The target was the flagellar protein FlgN from Hypericibacter.

Target sequence: MKINDRLDALLLLTQKLADCLERETVLLSQRQVAALAELQREKSRLTLAYETEMKQLKENQVTLGKIEPARLQGLTAAAQHLQLCVARNERALRAAKAVNERILTAMVDAIETGRGKPVGYTGRGAKPPAAPYRRAGTVSAVTIDQRL

Starting binder sequence: MDLEEAQRNYRVILAYIRLRRERGDDDDEEAIEEVYDILETSIIVIAALAGEPEKGEPVWRRFRRRIESELA

Predicted complex (target, then binder):
């Protein structure tokens, strides 16, 4: 493959990976689990392809000074855009992780609190938890800090 | 979250799903689905943050099978 064709392929991969990360960031905010799950395979495939092309350029010691200035500028802009998308996506992933942990902790605490309260014994099942959010969050946070 | 807290949370969630499934109203089925969505999203996000996004779905599928087996 000629070097210019390889650079054009890298540009396309850089753009596709940035688009994929932007889609993942949106899906995280929309809580669309099925679409998010399907996207993980495409993300993995594009990431591997991008890393492979970057490795090939380094191993072939591509001389940046011999790349057409317009092509180099385009590659640089795409790389900068990708870096922004990566940073935004990592923040979105960390936020989703933290939110889900808080929801699970609050749910567990609400279930345990409601389970401990007397309920009329009419045989209609467990009373829904009375869920003062404060108690659920307090127990989880203190427990984690003390064991670390 | 440490291992002991995670195991306690798992047992409580499992009991919650069992209780909801025994009633079986439309609201109960929606609540169960919401729990499964939160668990699946958590596993996907953890795998993605570990740099192994392709592993989220297999891990979730195995975990869900274990939950369903324990509810049977």
């Amino acid at each position: 493959m000629k070097i210019n064709d390889r650079l054009d392929a890298l540009l396309l991969l850089t753009q596709k990976l940035a688009d994929c990360l932007e889609r993942e960031t949106v899906l995280l905010s929309q809580r669309q689990v099925a679409a998010l799950a399907e996207l993980q395979r495409e993300k993995s495939r594009l990431t591997l392809a991008y890393e492979t092309e970057m490795k090939q350029l380094k191993e072939n010691q591509v001389t940046l000074g011999k790349i057409e200035p317009a092509r180099l500028q385009g590659l640089t802009a795409a790389a900068q855009h990708l870096q922004l998308c990566v940073a935004r996506n990592e923040r979105a992933l960390r936020a989703a992780k933290a939110v889900n942990e808080r929801i699970l902790t609050a749910m567990v605490d609400a279930i345990e609190t409601g389970r401990g309260k007397p309920v009329g014994y009419t045989g209609r099942g467990a009373k829904p938890p009375a869920a003062p959010y404060r108690r659920a969050g307090t127990v989880s946070a203190v427990t984690i800090d003390q064991r670390l | 979250m440490d291992l002991e807290e995670a195991q306690r949370n798992y047992r409580v969630i499992l009991a919650y799903i069992r209780l909801r499934r025994e009633r079986g109203d439309d609201d109960d089925e929606e609540a169960i689905e919401e729990v499964y969505d939160i668990l699946e999203t958590s596993i996907i996000v953890i795998a993605a943050l570990a740099g192994e996004p392709e592993k989220g779905e297999p891990v979730w599928r195995r975990f869900r099978r274990r939950i369903e087996s324990e509810l049977a």

All structures and outcomes described here came from computational prediction, and none was measured in a laboratory.

The first candidate carried the binder mutations Val12→Lys + Leu49→Tyr. In the starting design, which served as the baseline, Val12 on helix 1 packed against target Val108, Ile111 and Glu112, and Leu49 on helix 2 against target Leu93, Arg94 and Lys97. The pair was predicted to weaken binding greatly and was discarded. Tyr49 kept leucine's partners, while Lys12 formed a salt bridge with Glu112 but left Ile111. Binder Arg8 lost its own bridge to Glu112, so the lysine may only have replaced an existing charge pair while sacrificing hydrophobic contact.

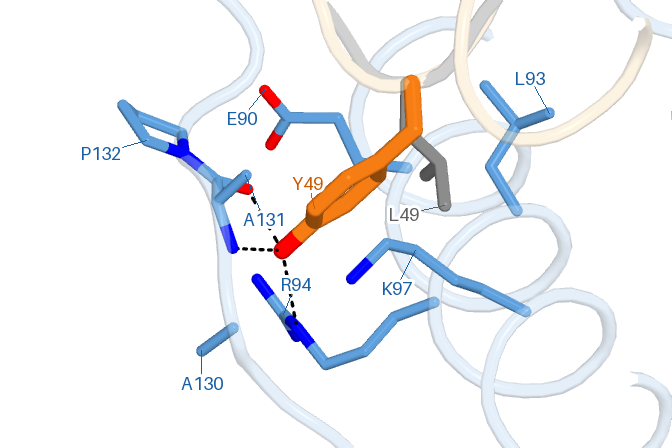
Leu49→Tyr near target Leu93, Arg94 and Lys97, with the old side chain gray, the new one orange and target residues blue. Each close-up shows one of several predicted models, with close polar atoms joined by dashes; only those that persist from model to model count as bonds in the text.

Ile44→Met + Leu49→Trp altered helix 2, where Ile44 lay against target Leu36, Ala37 and Gln40, and Leu49 against target Leu93, Arg94 and Lys97. These mutations were expected to reduce affinity sharply, leaving the baseline unchanged. No reliable complex emerged. The bulky indole or the more flexible methionine may have disturbed the helix's fit.

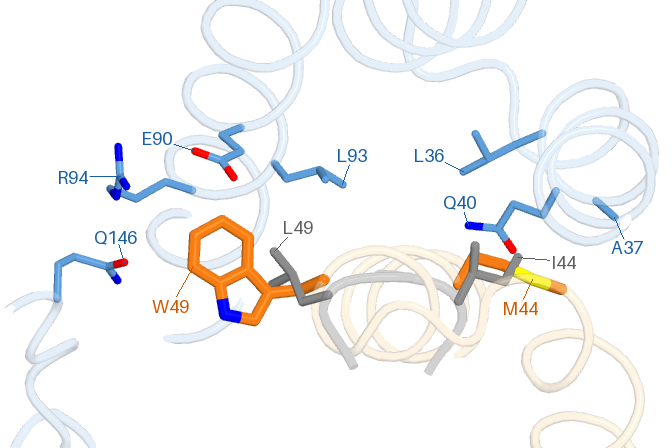
Ile44→Met + Leu49→Trp among target Leu36, Ala37, Gln40, Leu93 and Arg94.

The next candidate, Ala48→Glu + Leu49→Phe, replaced neighboring residues that both touched target Leu93. It was predicted to be strongly deleterious and was set aside. The binder could not be placed with confidence, possibly because a carboxylate beside a leucine is costly to bury, or because the aromatic ring needed more room.

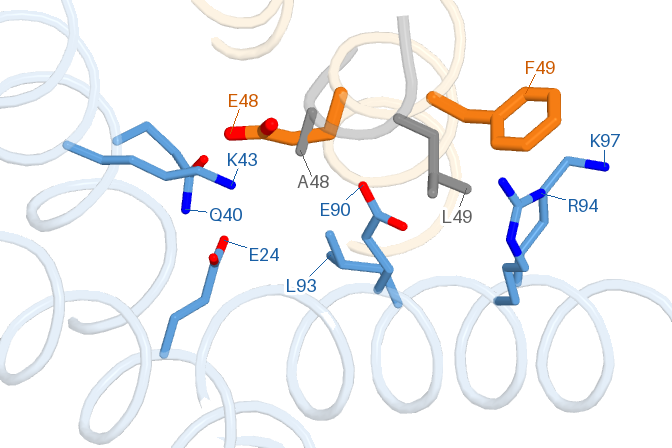
Ala48→Glu + Leu49→Phe overlaid on the baseline pose, near target Gln40, Lys43 and Leu93.

In Glu5→Asp + Thr41→Asp, the original Glu5 on helix 1 contacted target Thr143, and Thr41 on helix 2 only grazed target Val33, Leu36 and Asn100. A large loss of affinity was predicted, and neither mutation was kept. The binding geometry was uncertain. Asp41 would bring a charge into largely nonpolar surroundings, which made it the more plausible cause.

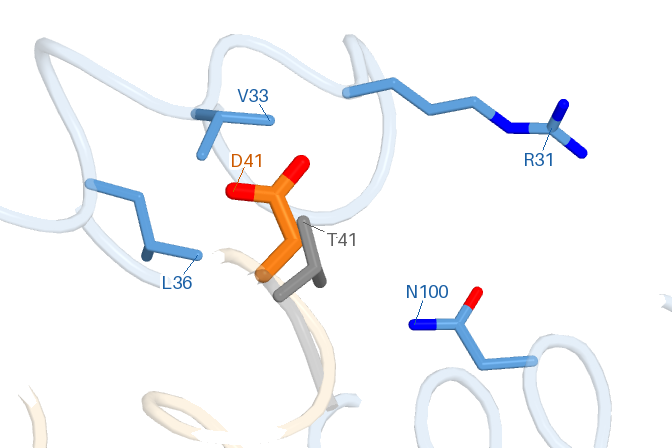
Thr41→Asp overlaid on the baseline pose, near target Val33, Leu36 and Asn100.

Asp37→Ile + Ser42→Gln changed helix 2 residues that rested on target Val33 and hydrogen-bonded to target Asn100, respectively. The combination was predicted to be neutral and was not adopted. Ile37 stayed on Val33, while the longer Gln42 kept the Asn100 bond, added one to target Glu101 and packed against target Lys97. Binder Leu39 lost target Leu104 as the pose shifted, perhaps offsetting these gains.

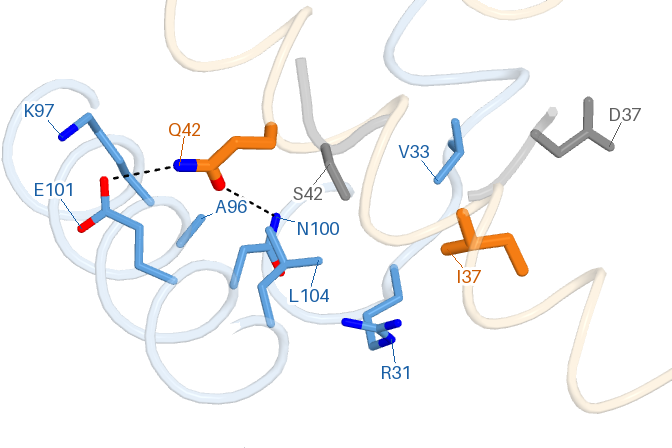
Asp37→Ile + Ser42→Gln with target Val33, Lys97, Asn100 and Glu101.

Ile13→Glu + Glu57→Asp involved a helix 1 residue packed against target Val108 and a helix 3 residue with no consistent target contact. The candidate was expected to reduce affinity severely, and the baseline stood. No dependable pose was found. Glu13 would face a hydrophobic stretch of the target, where an unpaired charge was likely to be unfavorable.

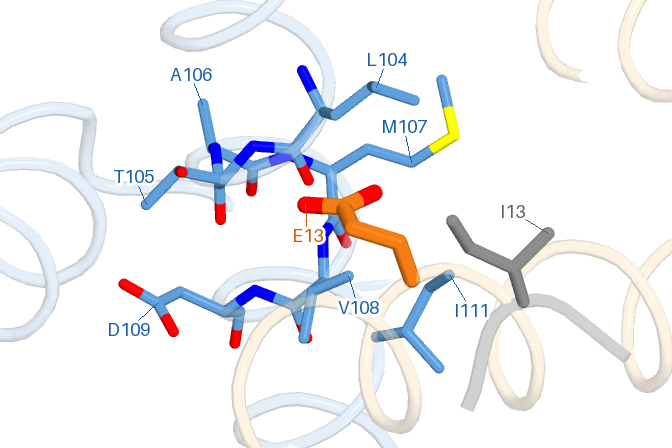
Ile13→Glu overlaid on the baseline pose, near target Leu104, Met107 and Val108.

Met1→Ile + Val12→Phe paired a change at the binder's N terminus, which brushed target Thr105 and Ile144, with one at the valine facing target Val108, Ile111 and Glu112. Binding was predicted to weaken substantially, so both were dropped. The complex was poorly defined. Together with the Lys12 result, this suggested limited room for large side chains at position 12, although neither mutation was isolated.

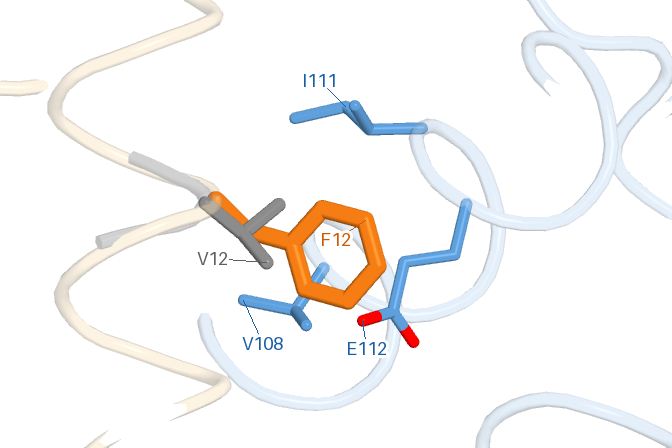
Val12→Phe overlaid on the baseline pose, near target Val108, Ile111 and Glu112.

Arg8→Met + Leu49→Tyr replaced the helix 1 arginine that paired with target Glu112 and the leucine on target Leu93, Arg94 and Lys97. This candidate was predicted to be highly deleterious and was rejected. It yielded no trustworthy pose. Methionine could not supply the salt bridge, and the recurring losses with an aromatic residue at position 49 also implicated the tyrosine.

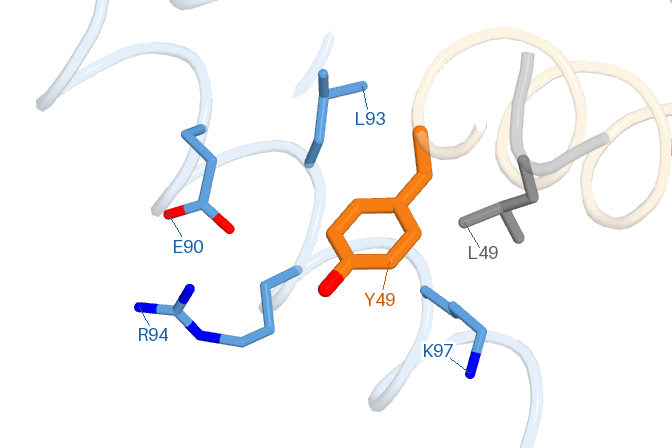
Leu49→Tyr beside target Glu90, Leu93, Arg94 and Lys97.

Ile38→Phe + Glu40→Lys acted on helix 2, where Ile38 met target Ile103 and Leu104, and Glu40 met target Val33. Expected affinity fell steeply, and the baseline was retained. Phe38 additionally reached target Asn100 and Met107, and Lys40 stayed on Val33. However, the Arg8 salt bridge broke, and binder Ile13 and Leu39 lost target Val108 and Leu104, respectively. The ring may have gained local contact by displacing the rest of the binder.

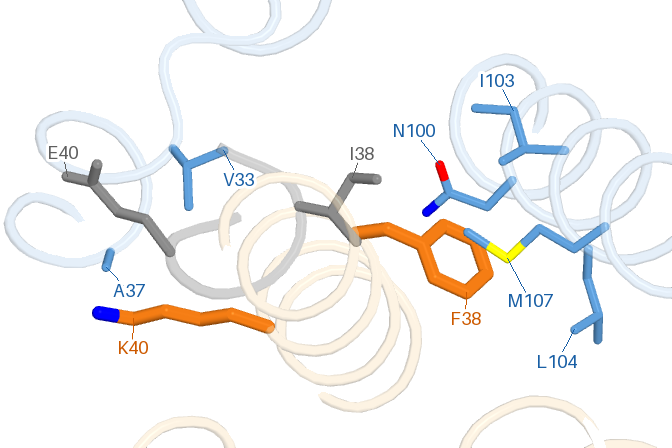
Ile38→Phe + Glu40→Lys with target Val33, Asn100, Ile103, Leu104 and Met107.

On helix 3, Pro53→Lys + Glu54→Asp replaced a proline set against target Gln40, Lys43 and Ser44 and a glutamate hydrogen-bonded to that serine. The mutations were predicted to weaken binding markedly and were not retained. The binder's position was unresolved. Lys53 may have been repelled by Lys43, and the shorter aspartate may have fallen short of Ser44.

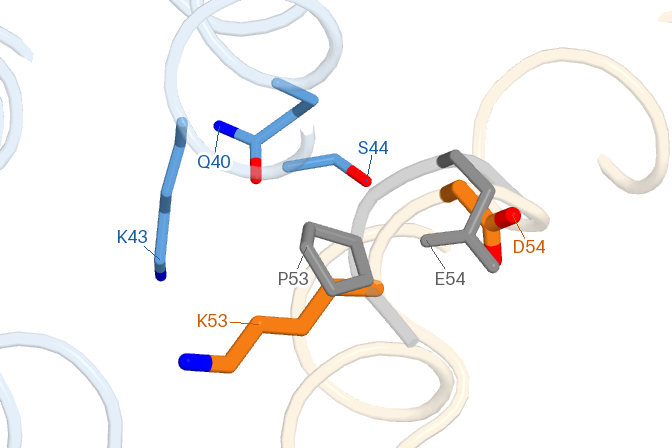
Pro53→Lys + Glu54→Asp overlaid on the baseline pose, near target Gln40, Lys43 and Ser44.

Val12→Lys + Pro53→Tyr combined changes at the valine on target Val108, Ile111 and Glu112 and the proline on target Gln40, Lys43 and Ser44. The predicted effect was strongly deleterious, and the baseline held. Lys12 again took Arg8's place opposite Glu112, this time losing all its packing. Tyr53 left Gln40, and binder Glu54 lost its hydrogen bond. Binder Met1 and Tyr10 gained contacts, but these apparently did not compensate for disturbing two compact anchors.

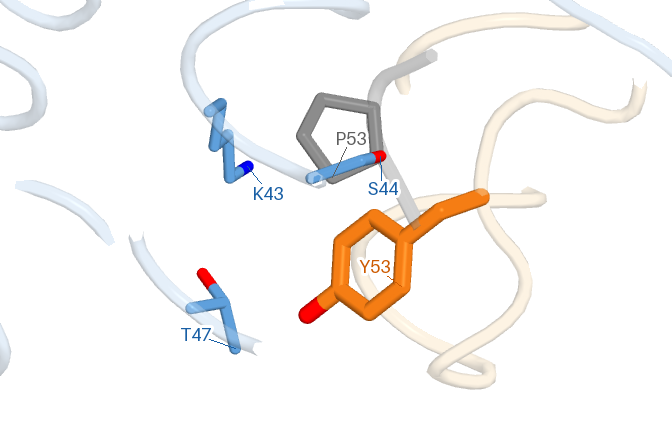
Pro53→Tyr near target Lys43, Ser44 and Thr47, with the old binder superposed on the new pose.

In Asn9→Ser + Glu40→Arg, the outgoing Asn9 on helix 1 touched target Val108, and Glu40 touched target Val33. The pair was expected to enhance affinity and became the baseline. Ser9 made only slight contact with Val108, Arg40 remained on Val33, and binder Ile38 gained a backbone hydrogen bond to target Asn100. The smaller serine may have let the binder settle into this shifted pose. Charge reversal at position 40 was not a sufficient explanation, since the Lys40 candidate had fared poorly.

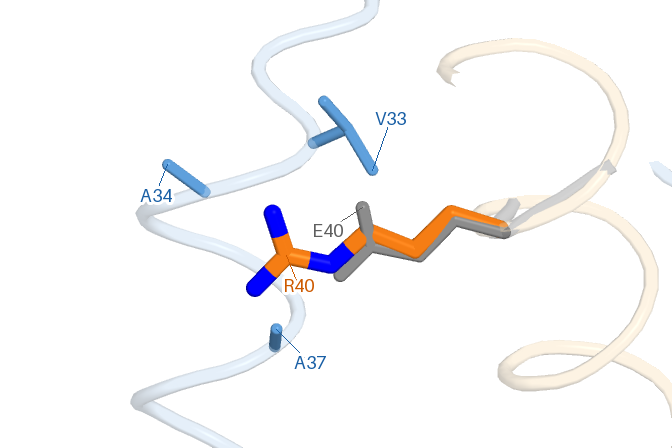
Glu40→Arg near target Val33, Ala34 and Ala37, with the old binder superposed on the new pose.

Ile13→Val + Ile38→Val shortened side chains that contacted target Val108 and target Asn100, Ile103 and Leu104, respectively. This candidate was predicted to strengthen binding and was carried forward as the baseline. Val13 only skimmed target Leu104 and Met107, while Val38 kept Ile103 and Leu104 but lost the backbone bond. Binder Val12 moved from target Ile111 and Glu112 toward Leu104, and binder Glu5 formed a salt bridge with target Lys97, albeit near the like-charged target Glu101. Smaller hydrophobic residues probably allowed helix 1 to reseat along the target.

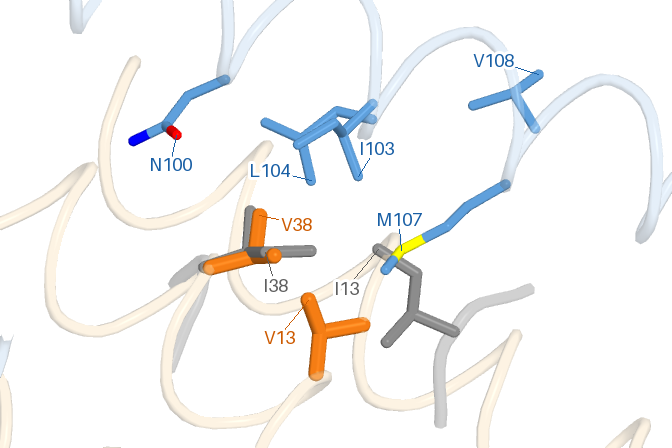
Ile13→Val + Ile38→Val with target Asn100, Ile103, Leu104, Met107 and Val108.

Glu5→Asp + Ala48→Ile altered the acid paired with target Lys97 and the alanine on target Leu93. Little change in affinity was expected, and the baseline was kept. Asp5 preserved the salt bridge, consistent with Asp41 having driven the earlier loss, though in a different background. Ile48 added contact with target Gln40, but binder Ile44 lost Gln40 and binder Val45 lost Leu93, so the added bulk seemed mainly to redistribute packing.

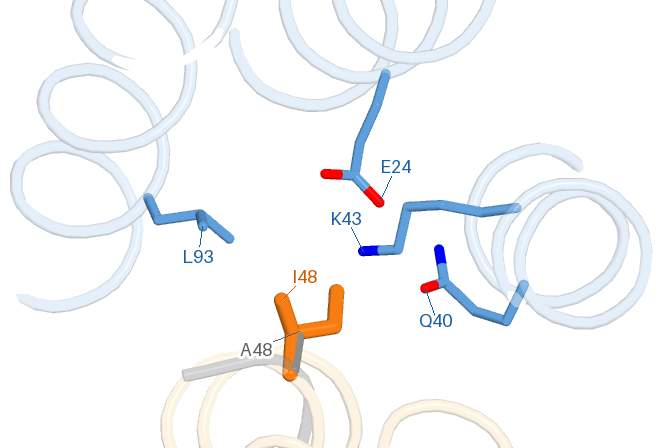
Ala48→Ile near target Gln40, Lys43 and Leu93, with the old binder superposed on the new pose.

Before Ser9→Glu + Ala48→Asn, Ser9 lightly touched target Leu104 and Ala48 packed against target Leu93. The mutations were predicted to be very deleterious and were discarded. The binder adopted a different pose, in which Glu9 had no stable partner and Asn48 only grazed target Leu36 and Gln40. As with Glu48, a polar group may have suited Leu93 poorly, although Glu9 could also have contributed.

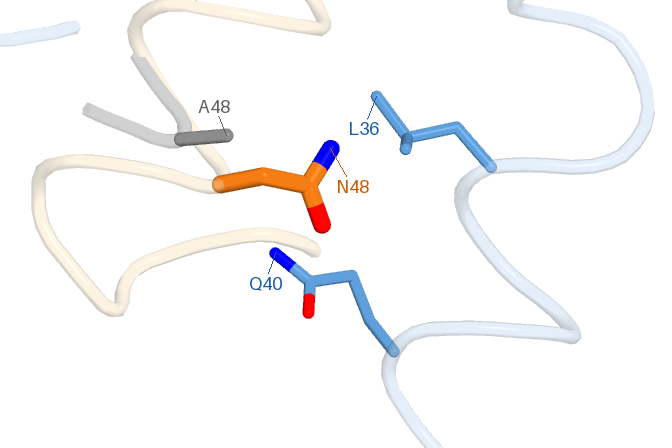
Ala48→Asn near target Leu36 and Gln40, with the old binder superposed on the new pose.

Glu5→Lys + Glu57→Tyr replaced the glutamate near target Lys97 and Glu101 and the helix 3 glutamate that by then rested on target Ala37. A large reduction in affinity was expected, leaving the baseline in place. Tyr57 kept Ala37, but Lys5 lost the salt bridge and merely brushed target Thr105. Binder Val12 slid back toward target Ile111 and Glu112, giving up target Leu104 and Met107. Repulsion from Lys97 may have undone the seating of helix 1.

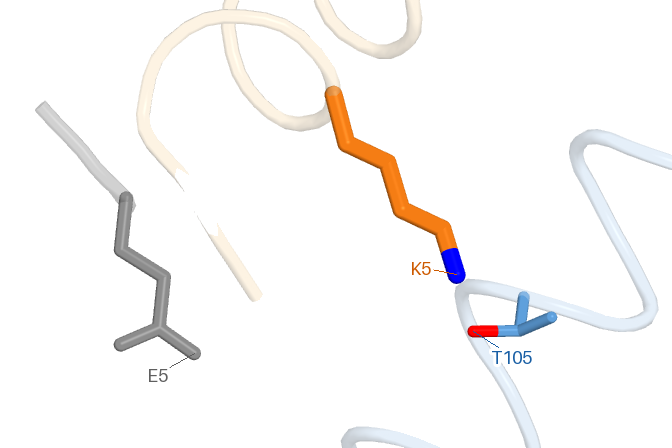
Glu5→Lys near target Thr105, with the old binder superposed on the new pose.

Val38→Ile + Glu57→Asp restored the original residue opposite target Ile103 and Leu104 and shortened the acid on target Ala37. The candidate was predicted to weaken binding and was not kept. Asp57 held its contact, but Ile38 lost Leu104, while binder Tyr16 and Thr41 lost target Ala110 and Asn100, respectively. This agreed with a preference for valine at position 38, though an effect of Asp57 could not be excluded.

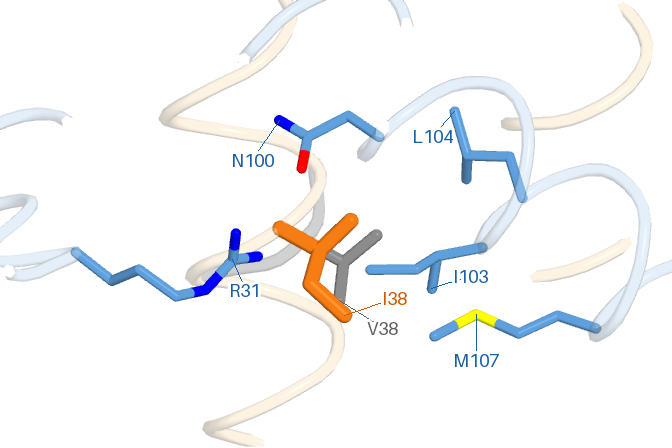
Val38→Ile near target Asn100, Ile103 and Leu104, with the old binder superposed on the new pose.

Glu5→Leu + Ala48→Gly replaced the salt-bridge partner of target Lys97 and the methyl group on target Leu93. The predicted effect was neutral, and the baseline remained. Leu5 and Gly48 made only marginal contacts, helix 3 lost some interactions, and binder Arg40 gained target Ala37. The bridge thus appeared dispensable, perhaps because its removal also relieved repulsion from target Glu101.

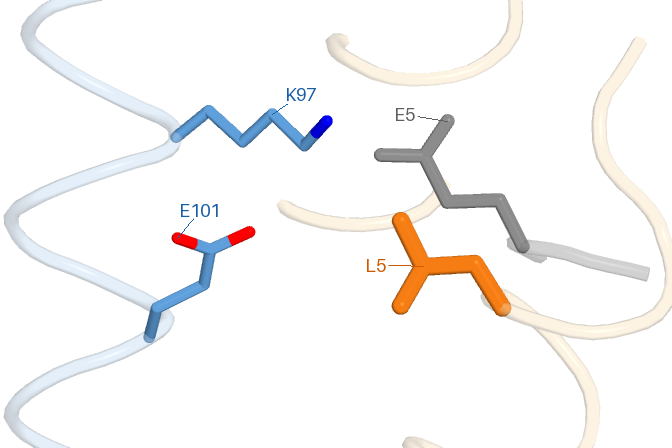
Glu5→Leu beside target Lys97 and Glu101.

The best design overall carried Asn9→Ser + Ile13→Val + Ile38→Val + Glu40→Arg. Its interface was modelled with confidence, and it was expected to bind far more strongly than the starting design.

Final binder sequence: MDLEEAQRSYRVVLAYIRLRRERGDDDDEEAIEEVYDVLRTSIIVIAALAGEPEKGEPVWRRFRRRIESELA

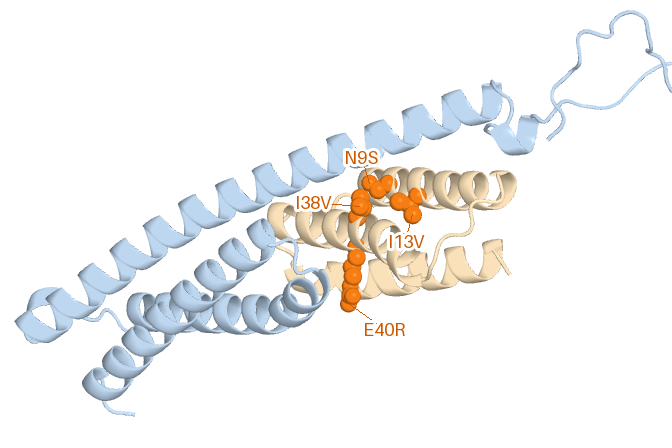
The final complex, with the target pale blue, the binder pale orange and the side chains that differ from the start shown as orange spheres.

Overall, the predictions favored compact hydrophobic side chains against the target's helices. Binder Val12, Ala15, Tyr16, Leu19, Val35 and Val38 covered the target surface formed by Ile103, Leu104, Met107, Val108, Ala110 and Ile111. Binder Ile44 met target Leu36, Ala37 and Gln40, while binder Val45, Ala48 and Leu49 gathered around target Leu93. Binder Pro53 fitted against target Gln40, Lys43 and Ser44, and binder Ser42 and Glu54 supplied hydrogen bonds to target Asn100 and Ser44, respectively.

Because mutations were always paired, preferences at single positions remained inferences. The predictions favored serine at binder position 9, valine at 12, 13 and 38, arginine at 40, leucine at 49 and proline at 53. They tolerated an acid or leucine at 5 and a nonpolar residue or glycine at 48. They disfavored aromatic rings at 12, 38, 49 and 53, lysine at 5, 12 and 53, acids at 9, 13 and 41, and polar side chains at 48. Trimming side chains so that the helices could seat together was generally predicted to serve this target better than enlarging them for extra local contact.